Mutating a minibinder against an AAA domain protein

The starting design is an 85-residue helical minibinder, modelled against an AAA domain protein from the Terrabacteria group. All structures here are computed, and each mutation's effect is judged from a predicted interface, not measured.

Target: MKKLYLITGPMGVGKTTVGKLLSNTINKTAFIDGDWCIDIHPFIGNKETKGMAINNIIHMIRNYYHCSECNQIVLSWVMSINTVNKIMLSVSDLDLEIYNISLICDKESLAKRWHNDMKTEWRINELLEQSIQSIKSYNDRETSHVIDTSNLLPEQVVELIISKSY

Starting design: SAAEDVAEKALDEALARFYVRDAKKQPEVNRMTKEAKKEMGEFMVAFIKSQGLTKEELEAAKEALREDFKYLPELLEKILEGVDQ

In silico complex, binder last:
Amino acid sequence: MKKLYLITGPMGVGKTTVGKLLSNTINKTAFIDGDWCIDIHPFIGNKETKGMAINNIIHMIRNYYHCSECNQIVLSWVMSINTVNKIMLSVSDLDLEIYNISLICDKESLAKRWHNDMKTEWRINELLEQSIQSIKSYNDRETSHVIDTSNLLPEQVVELIISKSY
Amino acid sequence: SAAEDVAEKALDEALARFYVRDAKKQPEVNRMTKEAKKEMGEFMVAFIKSQGLTKEELEAAKEALREDFKYLPELLEKILEGVDQ
């Protein structure tokens, strides 16, 4: 049975780093960054473009699922509960084992990771406050496996995901 | 549109009720069961019919449902038939 890892969490928590590392650790694994699927210039994030991005993501998941060289698929994206649920619905006809994972950390760790990731200028301080406010919503998700990464290296987070020790 | 909002709300409420239930039973692996999909469809029909949509609004809601369920044609057909009755 093929596996789908849905890795979500606050912006700046390290989803892409963990997702890339997870996909590189397991053989025949595809990696999807949801941000690739909304990469419009100039950037416009609204209901229409987010709906388009979800459709792009589902299309990629389905194409990887049908590829004989792909046994596992990792998606990293900032996703609301409703977005996760829509993806789940749209792949529910496929024989997938699905792991819904929320990465969180304390606000101090998030701010530090945000600063260390500031080599991209789009990570502005106003968005940092929004990301901090979102931690509670990810922590409260009853349908996901929540991993507190405050004191963990990316490699340790990946080990927890693979061993299901979260 | 208001009709698209009804379809979106029906889906969001159905997923919250029936996906959450199944995910809690199997927190290790989140899957929608055939039972959950069936119950979701029945809930969505009842929800949409309760909204008192005009004929034009109902057709707009049905178009939104076609996009949401394009990979689940059997479930879609049951929902579309149900909201027409």

The binder's first helix runs past target Lys47, Asn82 and Asn85, and the following loop pairs its backbone with the target strand at Ile98. Binder Leu11, Met32, Met40, Phe69 and Leu72 gather around target Leu89, while binder Tyr71 rests against target Ile58 and Arg62.

Each trial mutates the incumbent, the best design so far, and is compared with it. Below, residues belong to the binder unless marked as the target's.

Q: What do A23Y and L72W do to the starting design?

A: They are predicted to be severely damaging and are discarded. Tyr23, in the first helix, gains a hydrogen bond to target His145. In the last loop, Trp72 extends leucine's contact with target Leu89 to target Ser92 and Asp93. Added contacts do not explain a loss, though the bulky rings may be hard to accommodate.

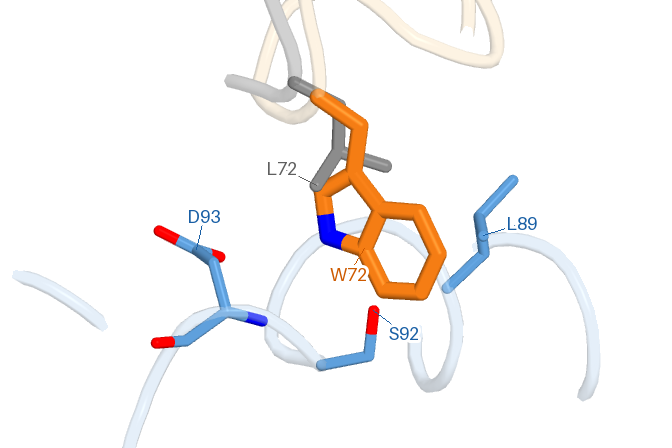
L72W beside target Leu89, Ser92 and Asp93, with the old side chain gray, the new one orange and target residues blue. In every panel, a dashed line is a polar contact in that particular model; the text follows the consensus of the predictions, so the two can differ.

Q: How does the pair Y19F and V29G fare?

A: It is predicted to be tolerated, with no real gain, so the incumbent stays. Phe19, in the first helix, keeps tyrosine's contact with target Met88 and adds target Asn85, suggesting that the ring suffices here. In the loop, Gly29 gives up valine's contacts with target Glu97 and Tyr99 and only grazes target Ile98.

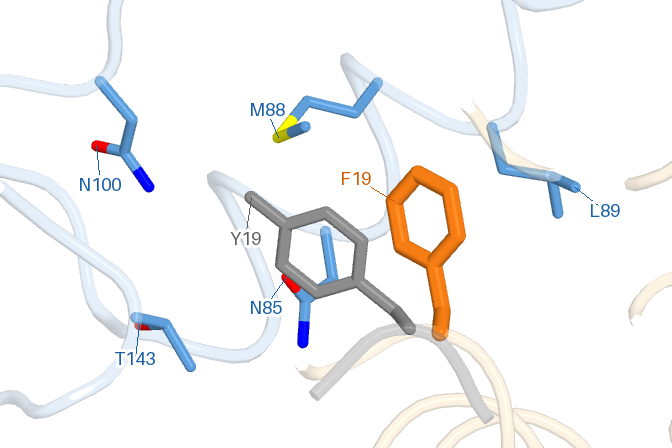
Y19F with target Asn85, Met88 and Leu89.

Q: What follows from R17E alone?

A: This charge reversal in the first helix is predicted to destabilize the complex and is dropped. Neither side chain has a lasting contact with the target, so any cause is presumably indirect, such as altered charge balance within the binder.

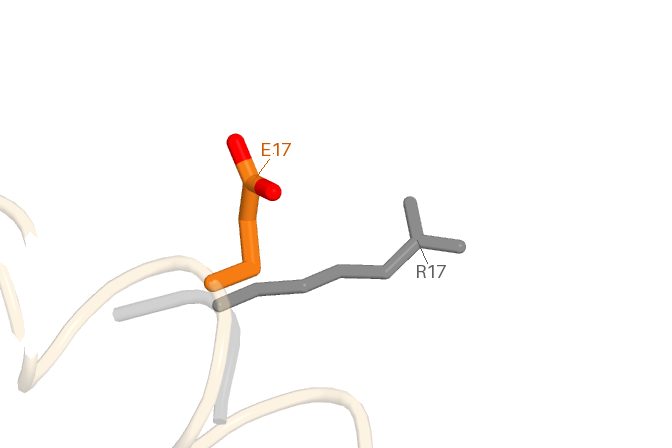
R17E, with no target residue near enough to draw.

Q: What happens with E67F, in the third helix?

A: It is predicted to be damaging and is not kept. Glu67 hydrogen-bonds to target Asn55, whereas Phe67 merely lies against target Gly51 and Asn55, and the binder shifts. This spot may suit a polar partner better than a ring.

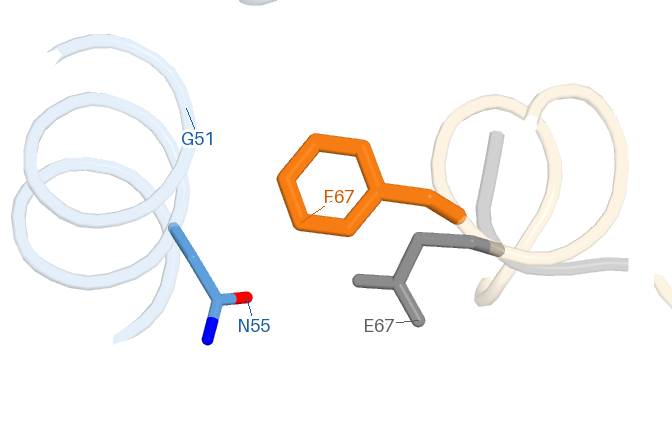
E67F with target Gly51 and Asn55.

Q: What is the effect of D22E, E28Y and N30L together?

A: They are predicted to stabilize the complex and become the incumbent. In the loop, Tyr28 keeps glutamate's contact with target Lys164 and adds target Tyr99 and His145. Leu30 retains asparagine's backbone bond to target Ile98 and contact with target Met88, and also reaches target Thr143. Position 22 stays out of contact. Better nonpolar coverage is a plausible cause, though no mutation is isolated.

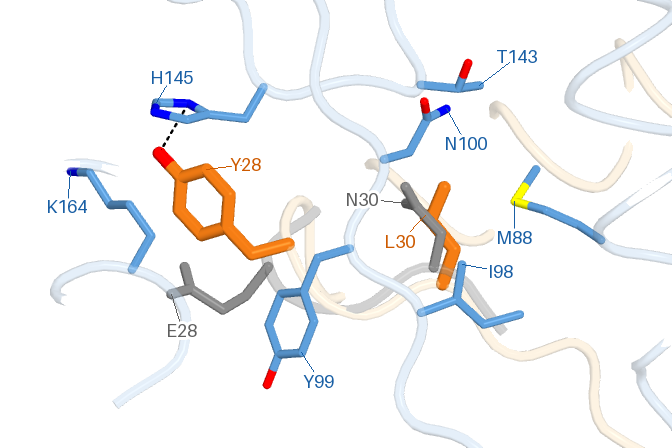
E28Y and N30L with target Met88, Ile98, Tyr99, Thr143, His145 and Lys164.

Q: How do V29I and Y71Q compare with the incumbent?

A: They are predicted to destabilize the complex greatly and are rejected. Ile29 meets target Glu97 and Tyr99 just as valine does. In the last loop, however, Tyr71 covers target Ile58 and Arg62 and hydrogen-bonds to target His59, while Gln71 only brushes target Arg62 and Ser90. Losing the ring's broad face is the likelier cause.

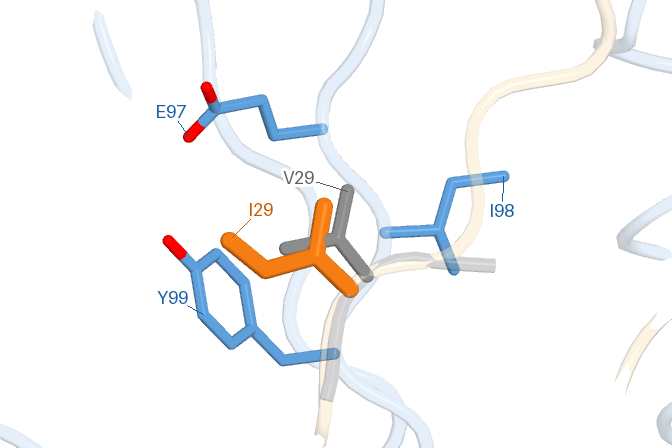
V29I with target Glu97, Ile98 and Tyr99.

Q: What comes of L15K, Y19V and V29L?

A: The predicted damage is severe, and the incumbent stands. The variant has no reliable placement, so only the old contacts can be read. Leu15, in the first helix, touches target Asn85, Lys86 and Leu89; Tyr19 touches target Asn85 and Met88 and bonds to the backbone of target Leu89; Val29 meets the target strand. Putting lysine near target Lys86 while shrinking Tyr19 could undo this patch.

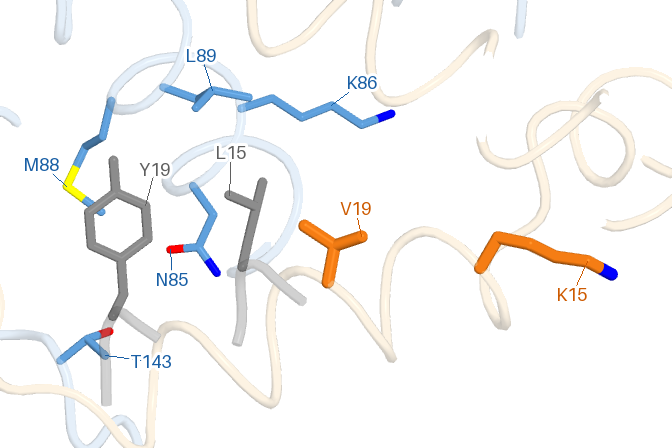
Y19V and L15K, laid onto the earlier design's pose, with target Asn85, Lys86, Met88 and Leu89.

Q: What about K9A and A36V, in the first and second helices?

A: The pair is predicted to be advantageous and is carried forward. Neither position holds a target contact before or after. Elsewhere, Leu11 meets target Leu89 and Ala23 gains a backbone bond to target His145, while salt bridges to target Lys47 lapse. The benefit may come from how the helices settle, but the contacts leave this open.

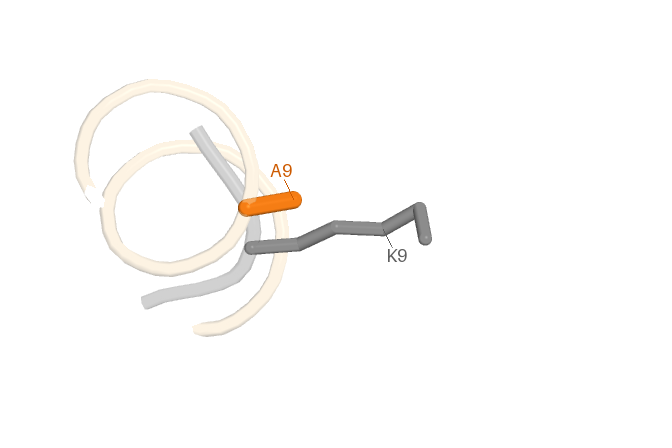
K9A, with no target residue close enough to show.

Q: What do L15Q, Y28D and L72Q bring?

A: They are predicted to be highly damaging and are set aside. Gln15 loses leucine's contact with target Leu89 and bonds to the backbone of target Asn85. Asp28 trades tyrosine's contacts with target Glu97 and Tyr99 for a backbone bond to target His145. Gln72 still touches target Leu89, adding hydrogen bonds to its backbone and to target Ser92 and Asp93. Such bonds compete with water and may not repay the lost nonpolar surface.

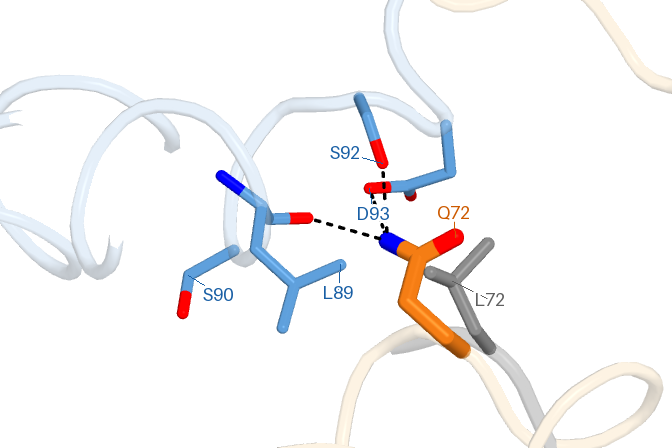
L72Q with target Leu89, Ser92 and Asp93.

Q: How does the design respond to R31G, M32L and F69A?

A: They are predicted to destabilize the complex, so none is retained. In the loop, Gly31 loses arginine's contacts with target Asp93, Leu94 and Asp95, and Leu32 lacks methionine's backbone bond to target Ser92. In the third helix, Ala69 no longer reaches target Leu89. Any of these losses could contribute.

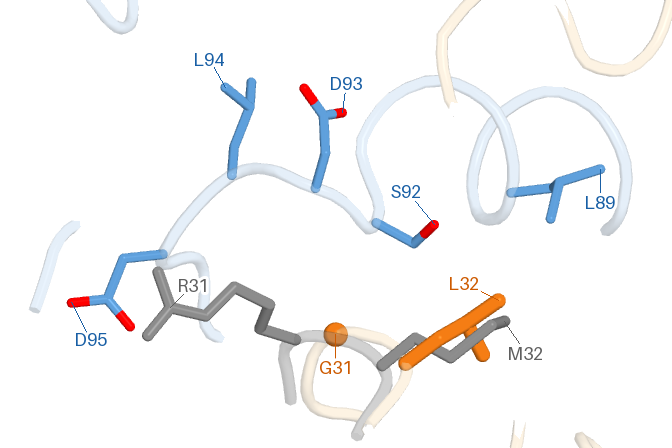
R31G and M32L with target Leu89, Ser92, Asp93, Leu94 and Asp95.

Q: What results from E8N with Y71R?

A: The combination is predicted to be damaging and is dropped. In the first helix, Glu8 only skims the target, whereas Asn8 touches target Asn82 and bonds to target Lys86. Arg71 loses tyrosine's contacts with target Ile58 and Ser90 and brings positive charge beside target Arg62. The binder shifts, possibly through repulsion.

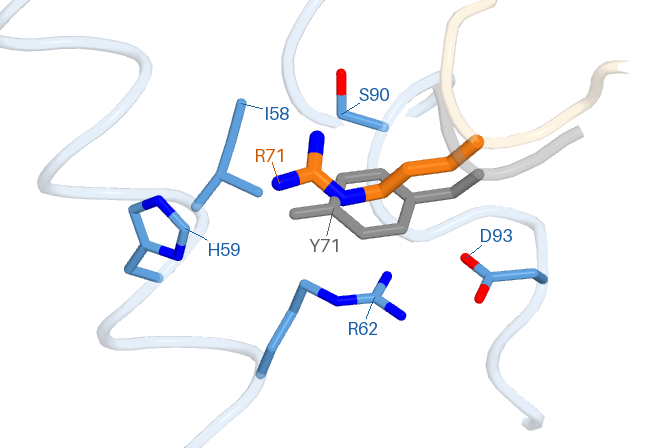
Y71R with target Ile58, His59, Arg62 and Ser90.

Q: How do D12Q, L15I and A23I fare in the first helix?

A: A large destabilization is predicted, leaving the incumbent in place. Gln12 still bonds to target Asn82, now at its backbone, and adds target Asn85. Ile15 loses target Leu89, and Ile23 loses alanine's backbone bond to target His145. Tyr19 also sheds contacts. Isoleucine branches close to the backbone, which may unseat this helix.

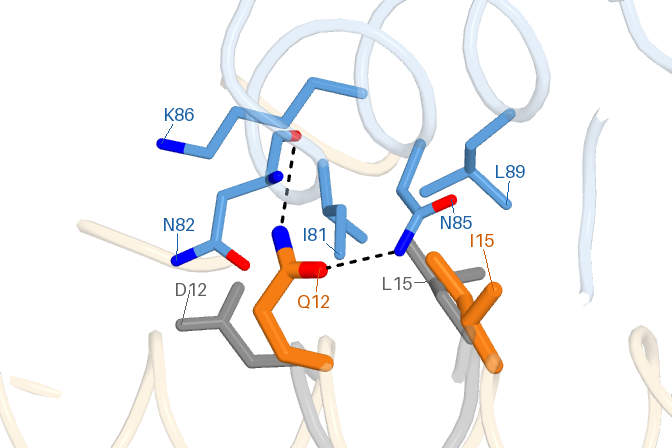
D12Q and L15I with target Asn82, Asn85 and Leu89.

Q: What is the effect of Y28F and A61L?

A: They are predicted to be very damaging and are discarded. Phe28 lies against target His145 instead of target Glu97 and Tyr99, and both Leu15 and Tyr19 lose contacts. Position 61, in the third helix, stays out of contact. Either the missing hydroxyl or leucine's bulk within the binder could be responsible.

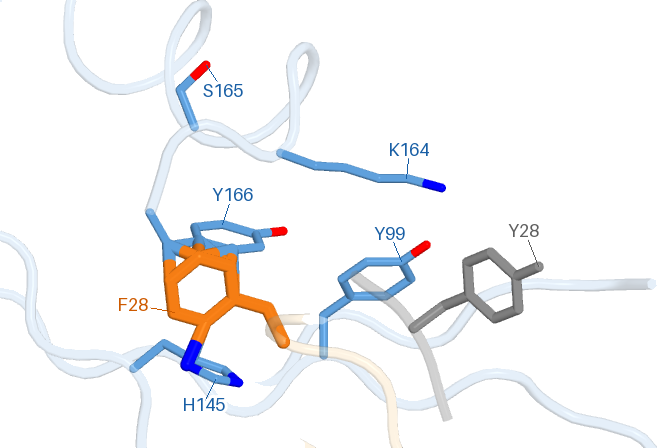
Y28F, with the old binder laid onto the new pose, near target Tyr99, His145 and Lys164.

Q: What does V29G do on its own?

A: It is predicted to be advantageous and joins the incumbent. Gly29 loses valine's backbone bond to target Ile98 and only skims that strand, but Tyr28 gains a backbone bond to target His145 and Glu8 regains its salt bridge with target Lys47. Glycine's flexibility may help the loop settle. Its earlier neutral result came with Y19F and a different background.

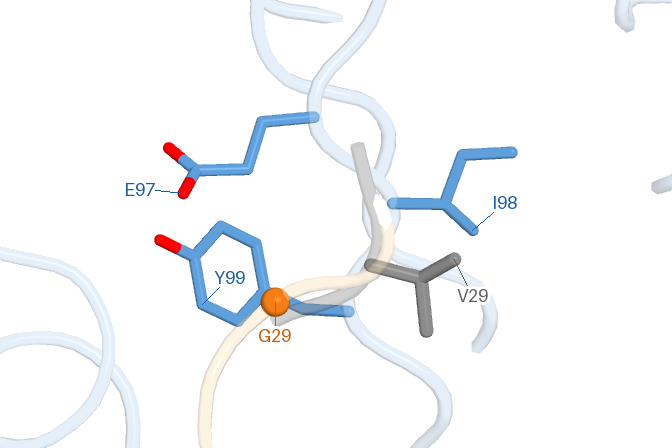
V29G, with the old binder laid onto the new pose, beside target Glu97, Ile98 and Tyr99.

Q: What happens with F69M and L72V?

A: They are predicted to be tolerated, without benefit, and are not adopted. Met69 touches target Leu89 as phenylalanine does, while Val72 keeps leucine's contact with target Asp93 but loses target Ser92. Similar nonpolar side chains seem able to stand in here.

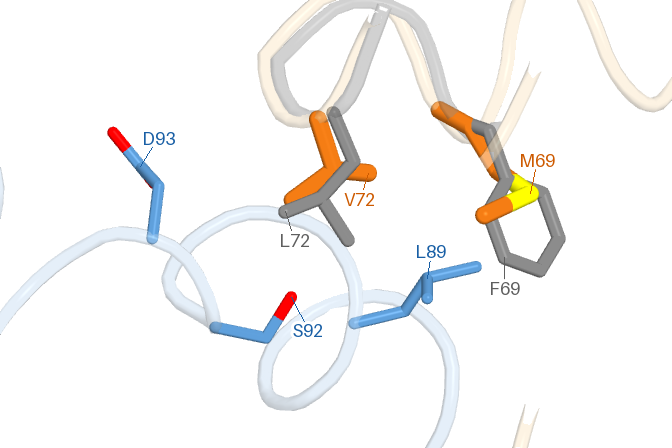
L72V and F69M with target Leu89, Ser92 and Asp93.

The best design carries K9A, D22E, E28Y, V29G, N30L and A36V. Its predicted interface is confident and far better than the starting one.

Final design: SAAEDVAEAALDEALARFYVREAKKQPYGLRMTKEVKKEMGEFMVAFIKSQGLTKEELEAAKEALREDFKYLPELLEKILEGVDQ

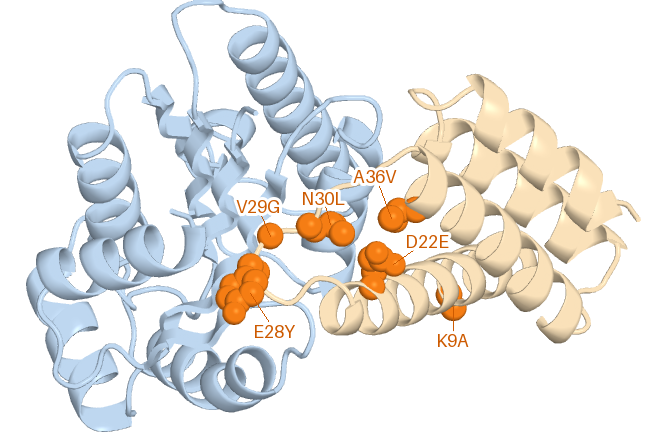
The final complex, with the target pale blue, the binder pale orange and side chains that differ from the start as orange spheres.

The predictions favor nonpolar cover for target Leu89 from Leu15, Met40 and Phe69 or Met69, with a modest aliphatic residue nearby at 72. They favor an aromatic ring at 19 against target Met88, and Tyr71 across target Ile58 and Arg62. In the loop, they favor Tyr28, Gly29 and Leu30, with backbone bonds to target His145 and Ile98, followed by the long side chains of Arg31 and Met32. Polar support comes from Glu8 at target Lys47, Asp12 at target Asn82 and Lys37 at target Ser92.

The predictions disfavor E67F and R17E individually. On the weaker evidence of combined mutations, they also argue against replacing Leu15 or Tyr71, adding bulk at 23, or placing tryptophan or glutamine at 72.